The target was the YlxP-like protein from Halanaerobium: MIIASCKLKLYLPGLSSLKDKRHIIKSLLQKSKNKFNVAAAELESQDYLQTAVIGVVTVGNDYRYLQSIMDKYLDFIDTFHEFSVDDYEVNISR

The starting binder was a nanobody (VHH) of 123 residues: EVQLLESGGGEVQPGGSLRLSCAASGFIFALNPMSWYRQAPGKQREWVSTISRSGDAYYAESVKGRFTISRDNAKNTLYLQMSSLRAEDTAVYYCARVFSSKDISSEANVQVWGQGTLVTVKP

This is the structural model for those sequences.
Amino acid sequence: MIIASCKLKLYLPGLSSLKDKRHIIKSLLQKSKNKFNVAAAELESQDYLQTAVIGVVTVGNDYRYLQSIMDKYLDFIDTFHEFSVDDYEVNISR
Amino acid sequence: EVQLLESGGGEVQPGGSLRLSCAASGFIFALNPMSWYRQAPGKQREWVSTISRSGDAYYAESVKGRFTISRDNAKNTLYLQMSSLRAEDTAVYYCARVFSSKDISSEANVQVWGQGTLVTVKP
């Protein structure tokens, strides 16, 4: 059993309300789960207006396949204009 | 542990060429954009070049047309080919693991620094 995870720290400039931030984050989480076979959640910074921390995780039996999935997920994240990525960490482990 | 080990520095005449290498370990190299920075004596560290996960290259204006960044994901190695070297290129060059190719010129983007390799262009 091999587990792949990605933790993202996001910067969301120019927001005036936490409601608007939560709409963006909820949309990201839903699109992540719709497009990829992942569990996805907001991990930290729920009360901060310009910062969010997101985690996704998946399971498989092939390290190279999981690496390709994580690469495609990072490409997907780069398509969003509502935020930029301040940091990310990918782990693929047994 | 994440390690970045630069090599290829040395002394060179103006107009000369050097190739820097950075051996990476302890992380999934192919899934990270990578950068070169440099610090001349008595100056602040400055961005030189970034390469995305897909191989798209970006350069500071001061090196554009003279330097070429590349990566070999099979060998976990980052390269900087330097040509038409000038005295102002004298610096310690740092390999850097970064987390976004979108904010390419900011040190805030750097997750891990290498120890550096000295390049000296003789006057």

The site combined a helical face of the target, bearing Q67, L74 and the acidic D71, D75 and D78, with strand residues from V85 to I92 and the loop residues F80 and F83. At the start, the binder's I28 and L31 in CDR1 lay against target Q67 and V90, its R53 in CDR2 paired with the helical aspartates, and its F99 and Q111 in CDR3 met the strand around target D87.

Numbering is sequential along each chain and follows no antibody scheme. Every structure and outcome here was computed, and none comes from a binding measurement.

## Mutant 1: Q111S

Q111S, in CDR3, scored above the starting design and became the running best. Glutamine had donated a hydrogen bond to target D87, whereas serine only grazed that residue. Elsewhere, binder N32 gained a hydrogen bond and packing with target Y88, and binder K102 bonded to the backbone of target F80. The smaller side chain may have let the loops settle into these contacts.

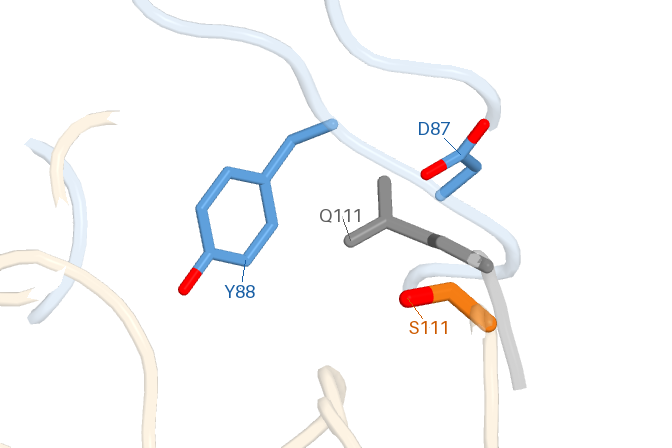
Q111S is shown with the old side chain in gray, the new one in orange, and target D87 and Y88 in blue. Dashes in these pictures mark polar contacts in a single prediction; some don't hold up in repeat predictions, and the text doesn't count them.

## Mutant 2: S100I

S100I brought a large predicted loss against the running best. This CDR3 serine had made only glancing contact with target V85, and the mutant could not be placed reliably on the target. A bulky, branched side chain may have disturbed the loop, though the contacts did not establish a cause.

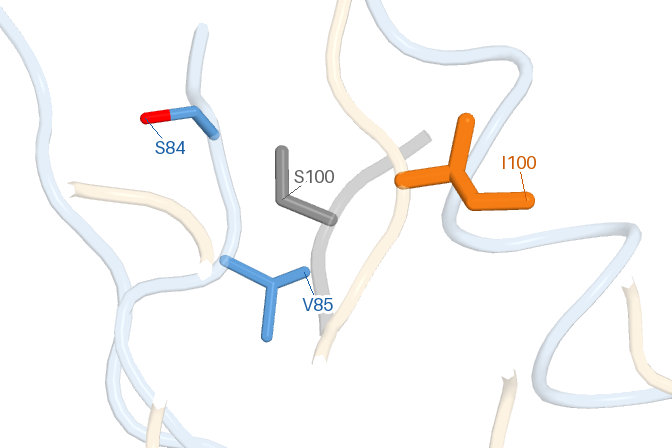
S100I is laid onto the earlier design's pose, beside target S84 and V85.

## Mutant 3: R53E

With R53E, in CDR2, the modelled interface deteriorated sharply. Arginine had formed salt bridges with target D71 and D75 while resting against L74. Glutamate gave no dependable pose, plausibly because it brought a negative charge to an already acidic helix.

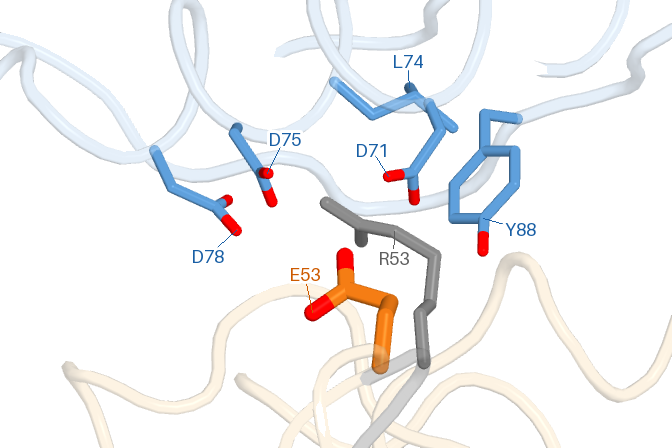
R53E is shown with target D71, L74, D75, D78 and Y88.

## Mutant 4: R53Q

R53Q also scored far below the running best. Glutamine is polar but neutral, so it could not replace the salt bridges to target D71 and D75, and the binder's placement was again uncertain. This suggested that avoiding repulsion was not enough and that the positive charge itself mattered.

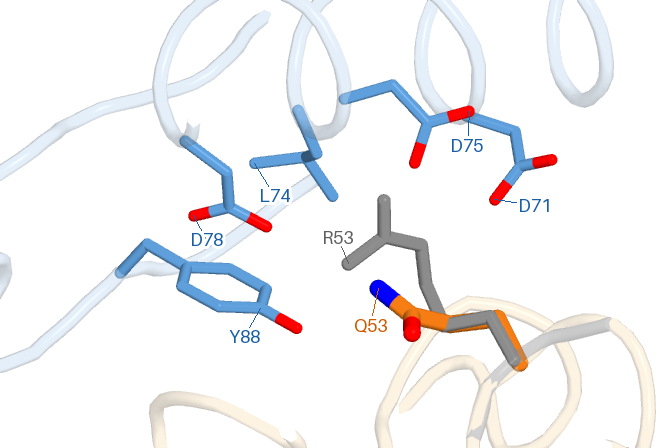
R53Q is overlaid on the earlier design's pose, with target D71, L74, D75, D78 and Y88.

## Mutant 5: N109G

N109G left the prediction essentially unchanged and was not carried forward. Neither asparagine nor glycine kept a steady contact with the target at this CDR3 position. The hydrogen bond from binder N32 to target Y88 disappeared, at no evident net cost.

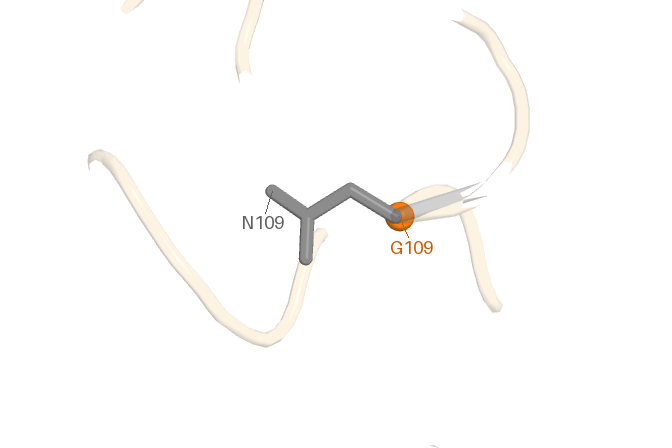
N109G is shown with no target residue close enough to draw.

## Mutant 6: R53Y

The calculation strongly disfavored R53Y. A tyrosine ring could in principle cover target L74, but it has no positive charge for D71 and D75, and no trustworthy pose emerged. Acidic, neutral polar and aromatic replacements thus all pointed to a need for arginine's charge, perhaps together with its reach.

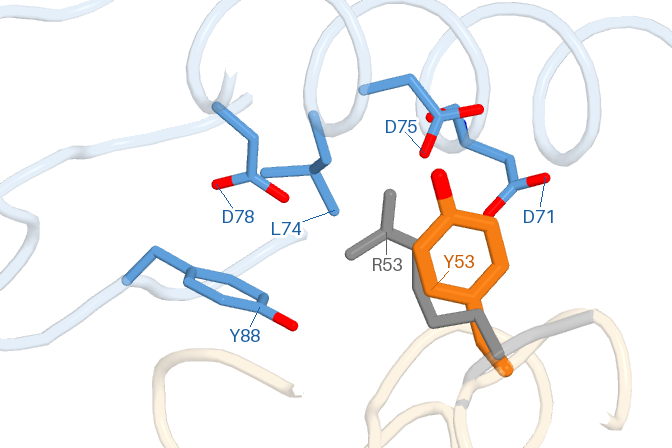
R53Y is placed on the earlier design's pose, among target D71, L74, D75, D78 and Y88.

## Mutant 7: R97H

R97H, at the base of CDR3, produced a large predicted loss. Arginine had held no steady target contact in the running best, yet histidine left the complex poorly defined. Direct contacts did not explain this. R97 may have supported the loop's shape or supplied useful charge near an acidic surface.

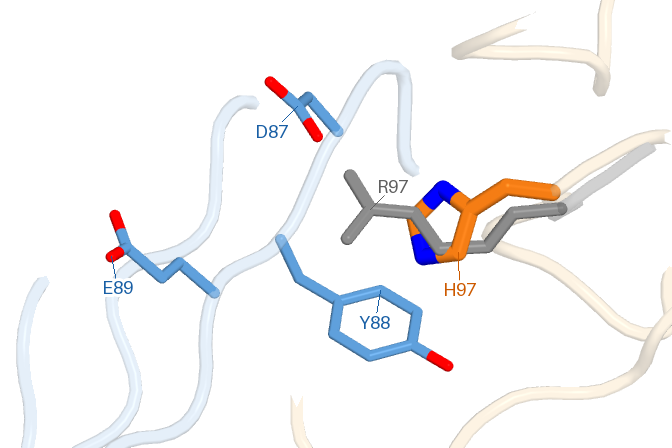
R97H is shown near target D87, Y88 and E89.

## Mutant 8: K102L

K102L scored far below the running best. From CDR3, lysine had hydrogen-bonded to the backbone of target F80 and F83, and with leucine no reliable arrangement was found. Exposed carbonyls in a loop are natural partners for a lysine amino group, so the loss probably reflected a side chain that could no longer donate hydrogen bonds.

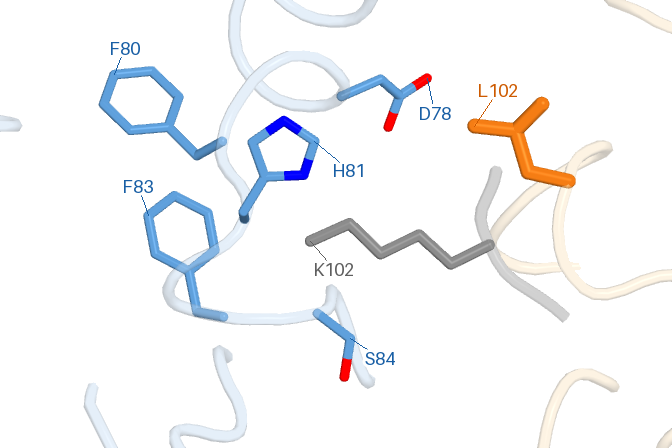
K102L is laid onto the earlier design's pose, with target D78, F80, H81, F83 and S84.

## Mutant 9: F99V

The modelled interface improved with F99V, which joined Q111S in the running best. Phenylalanine in CDR3 had spread across target V85, D86, D87 and Y88, whereas valine rested only on D87 and Y88. A compact nonpolar group may have fitted against the strand more easily than a ring, despite covering less of it.

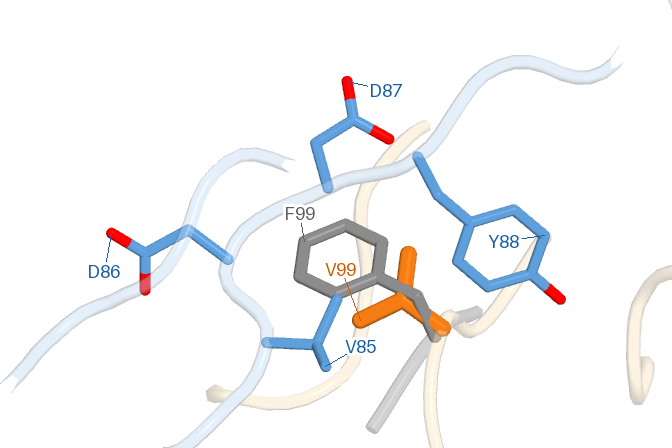
F99V is shown against target V85, D86, D87 and Y88.

## Mutant 10: S111H

S111H was disfavored relative to the new running best. Serine had scarcely reached target D87, while histidine packed against it and hydrogen-bonded to both D87 and the D86 backbone. Binder R97 also gained a bond to the backbone of target Y88. These added contacts did not explain the loss, but serine's advantage over both glutamine and histidine suggested that a small residue suited this position.

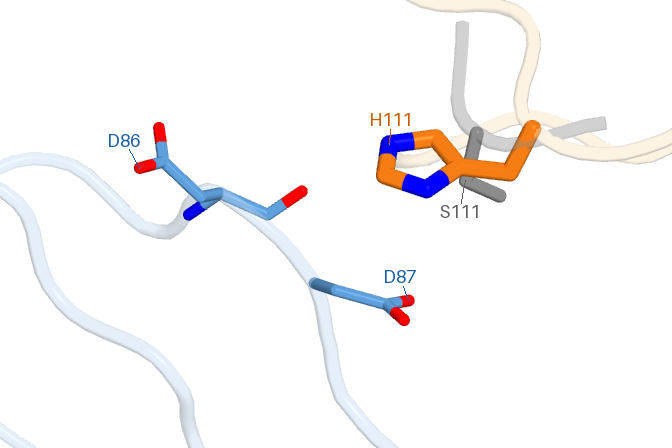
S111H is shown beside target D86 and D87.

## Mutant 11: I28A

I28A, in CDR1, gave a predicted loss. Isoleucine had lain against target Q67, V90 and I92, of which alanine reached only V90. Binder N32 also lost its hydrogen bond to target Y88, and binder K102 its packing against target D78. A methyl group was probably too small to cover the nonpolar patch on the strand.

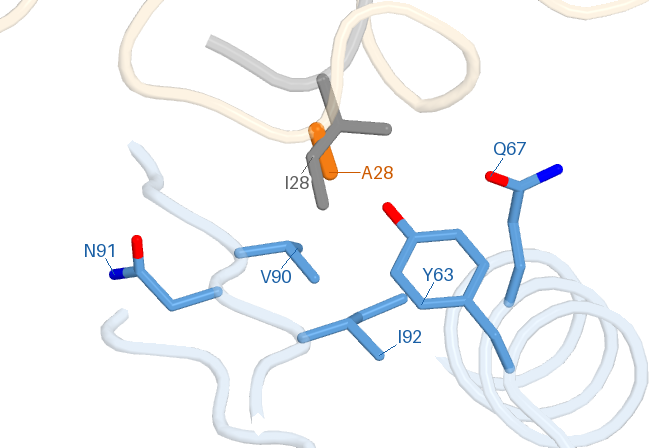
I28A is shown with target Y63, Q67, V90, N91 and I92.

## Mutant 12: V99Y

V99Y scored below the running best. Tyrosine kept valine's contacts with target D87 and Y88, extended onto D86 and hydrogen-bonded to D87, but the bond between binder N32 and target Y88 was lost. As with phenylalanine, a ring here may have made its own contacts at the expense of the overall fit.

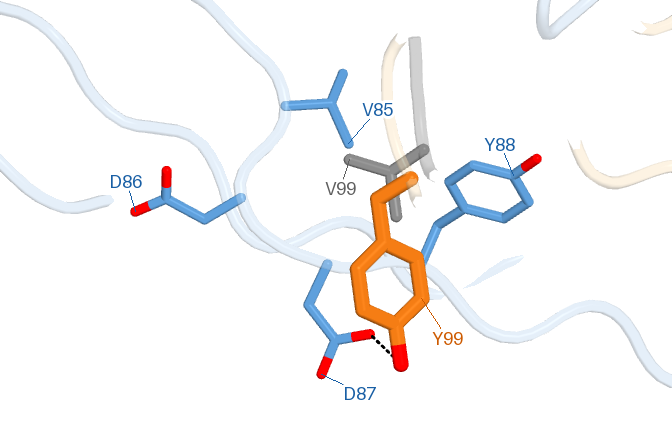
V99Y is shown alongside target V85, D86, D87 and Y88.

## Mutant 13: N32V

With N32V, the modelled interface deteriorated. The CDR1 asparagine had both packed against target Y88 and hydrogen-bonded to it, whereas valine merely brushed it. Since the bond had vanished in N109G without clear cost, the weaker packing or valine's branched shape may also have contributed.

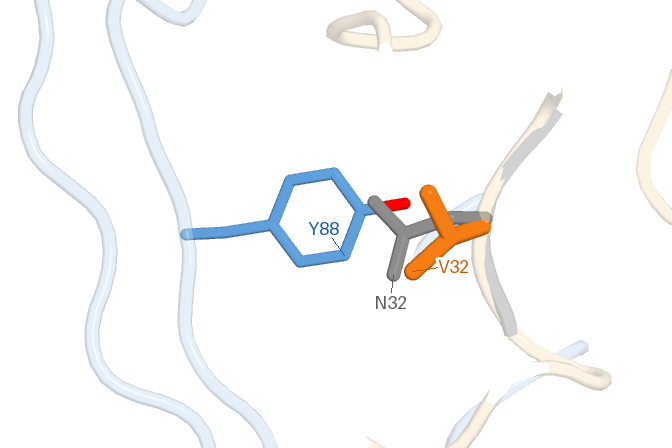
N32V is shown next to target Y88.

## Mutant 14: I28T

The calculation disfavored I28T. Threonine made a hydrogen bond to the backbone of target V90 but gave up isoleucine's packing against Q67, V90 and I92. Both side chains branch at the beta carbon, so the comparison suggested that nonpolar surface was worth more here than a polar bond.

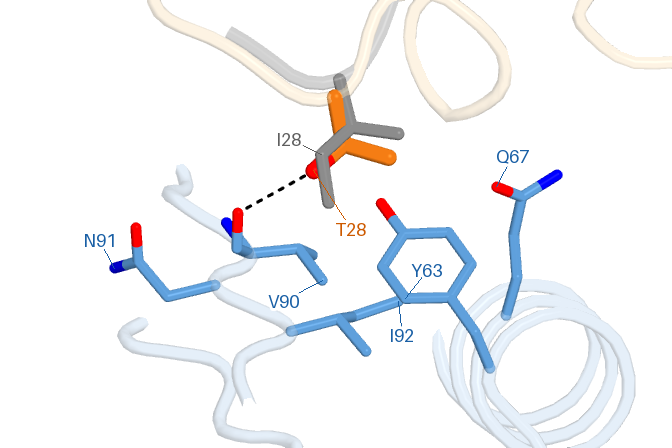
I28T is shown among target Y63, Q67, V90, N91 and I92.

## Mutant 15: I28N

A large predicted loss followed I28N. Where isoleucine had sat against target Q67, V90 and I92, asparagine yielded no credible pose. Its amide was presumably a poor partner for the nonpolar V90 and I92, consistent with the milder losses for alanine and threonine.

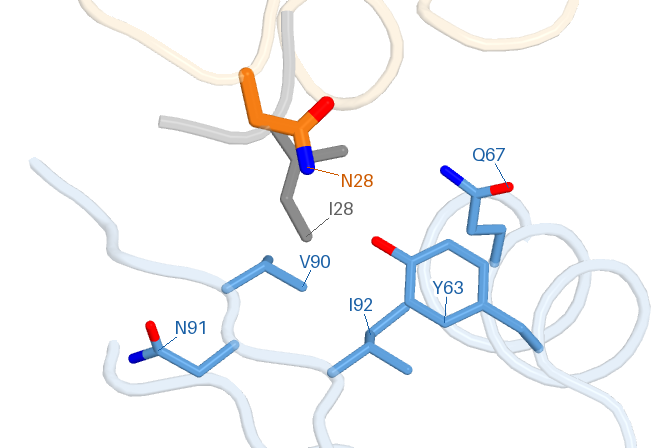
I28N is shown near target Y63, Q67, V90, N91 and I92.

## Mutant 16: V99H

V99H scored far below the running best. Like tyrosine, histidine retained the packing against target D87 and Y88 and added contact with D86 and a hydrogen bond to D87. Valine had now outranked three different rings, which supported a preference for compactness. The contacts did not show why histidine lost so much more than tyrosine.

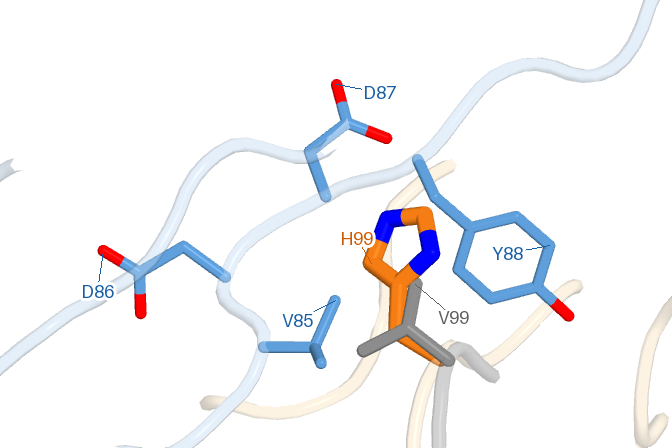
V99H is shown with target V85, D86, D87 and Y88.

## Mutant 17: V98L

V98L scored about level with the running best and was not kept. Both side chains at this CDR3 position only skimmed target Y88, which may explain why the extra carbon mattered little. Binder S100 gained a hydrogen bond to target D78 without a clear benefit.

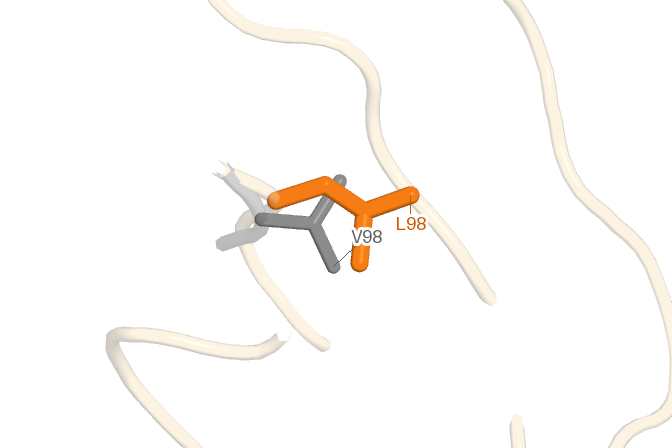
V98L is shown without target residues, as none lies close enough.

## Mutant 18: S101T

S101T, in CDR3, was favored by the calculation and entered the running best. Serine had lightly touched target D78, while threonine had no steady target contact, so its own contacts did not account for the gain. Its branched side chain may have steadied the loop next to binder K102.

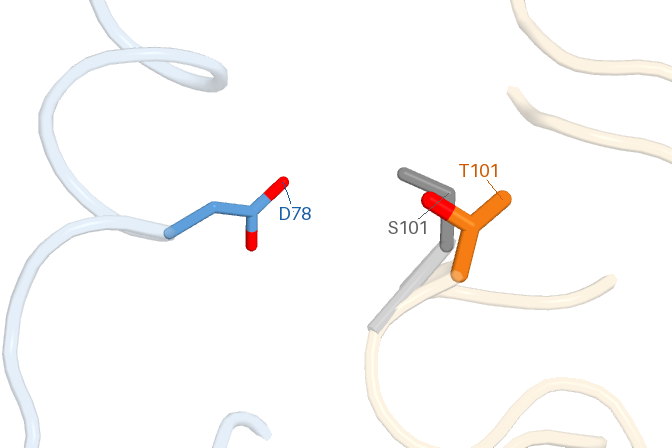
S101T is shown with target D78.

## The resulting design

The overall best combined Q111S, F99V and S101T: EVQLLESGGGEVQPGGSLRLSCAASGFIFALNPMSWYRQAPGKQREWVSTISRSGDAYYAESVKGRFTISRDNAKNTLYLQMSSLRAEDTAVYYCARVVSTKDISSEANVSVWGQGTLVTVKP

It scored far above the starting design, and its interface was predicted with confidence. In CDR1, I28 covered target V90 and I92, L31 lay against target Q67, D71 and V90 with a backbone hydrogen bond to Y88, and N32 also engaged target Y88. In CDR2, R53 bridged to target D71 and D75. In CDR3, R97 now formed a salt bridge with target D87, V99 rested on target V85, D87 and Y88, and K102 bonded to the backbone of target D78 and F80.

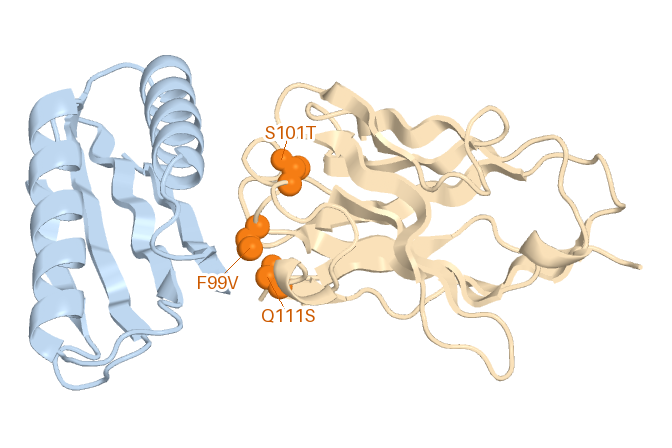
The whole final complex is shown with the target in pale blue, the binder in pale orange, and the side chains that differ from the start as orange spheres.

Against this target, the predictions favored positive side chains on the binder: arginine at 53 for the acidic helix, arginine at 97 near the strand, and lysine at 102 as a donor to the target backbone. They also favored a sizeable nonpolar residue at binder position 28 and asparagine at 32. Binder L31 lay within the interface but was never varied. Within CDR3, the preferred residues were a compact valine at 99, serine at 100 and 111, and threonine at 101.

The predictions disfavored replacing any of those positive residues, making position 28 smaller or polar, and adding bulk at 100. They also disfavored rings at 99 and 111, even when these offered extra hydrogen bonds to the target strand.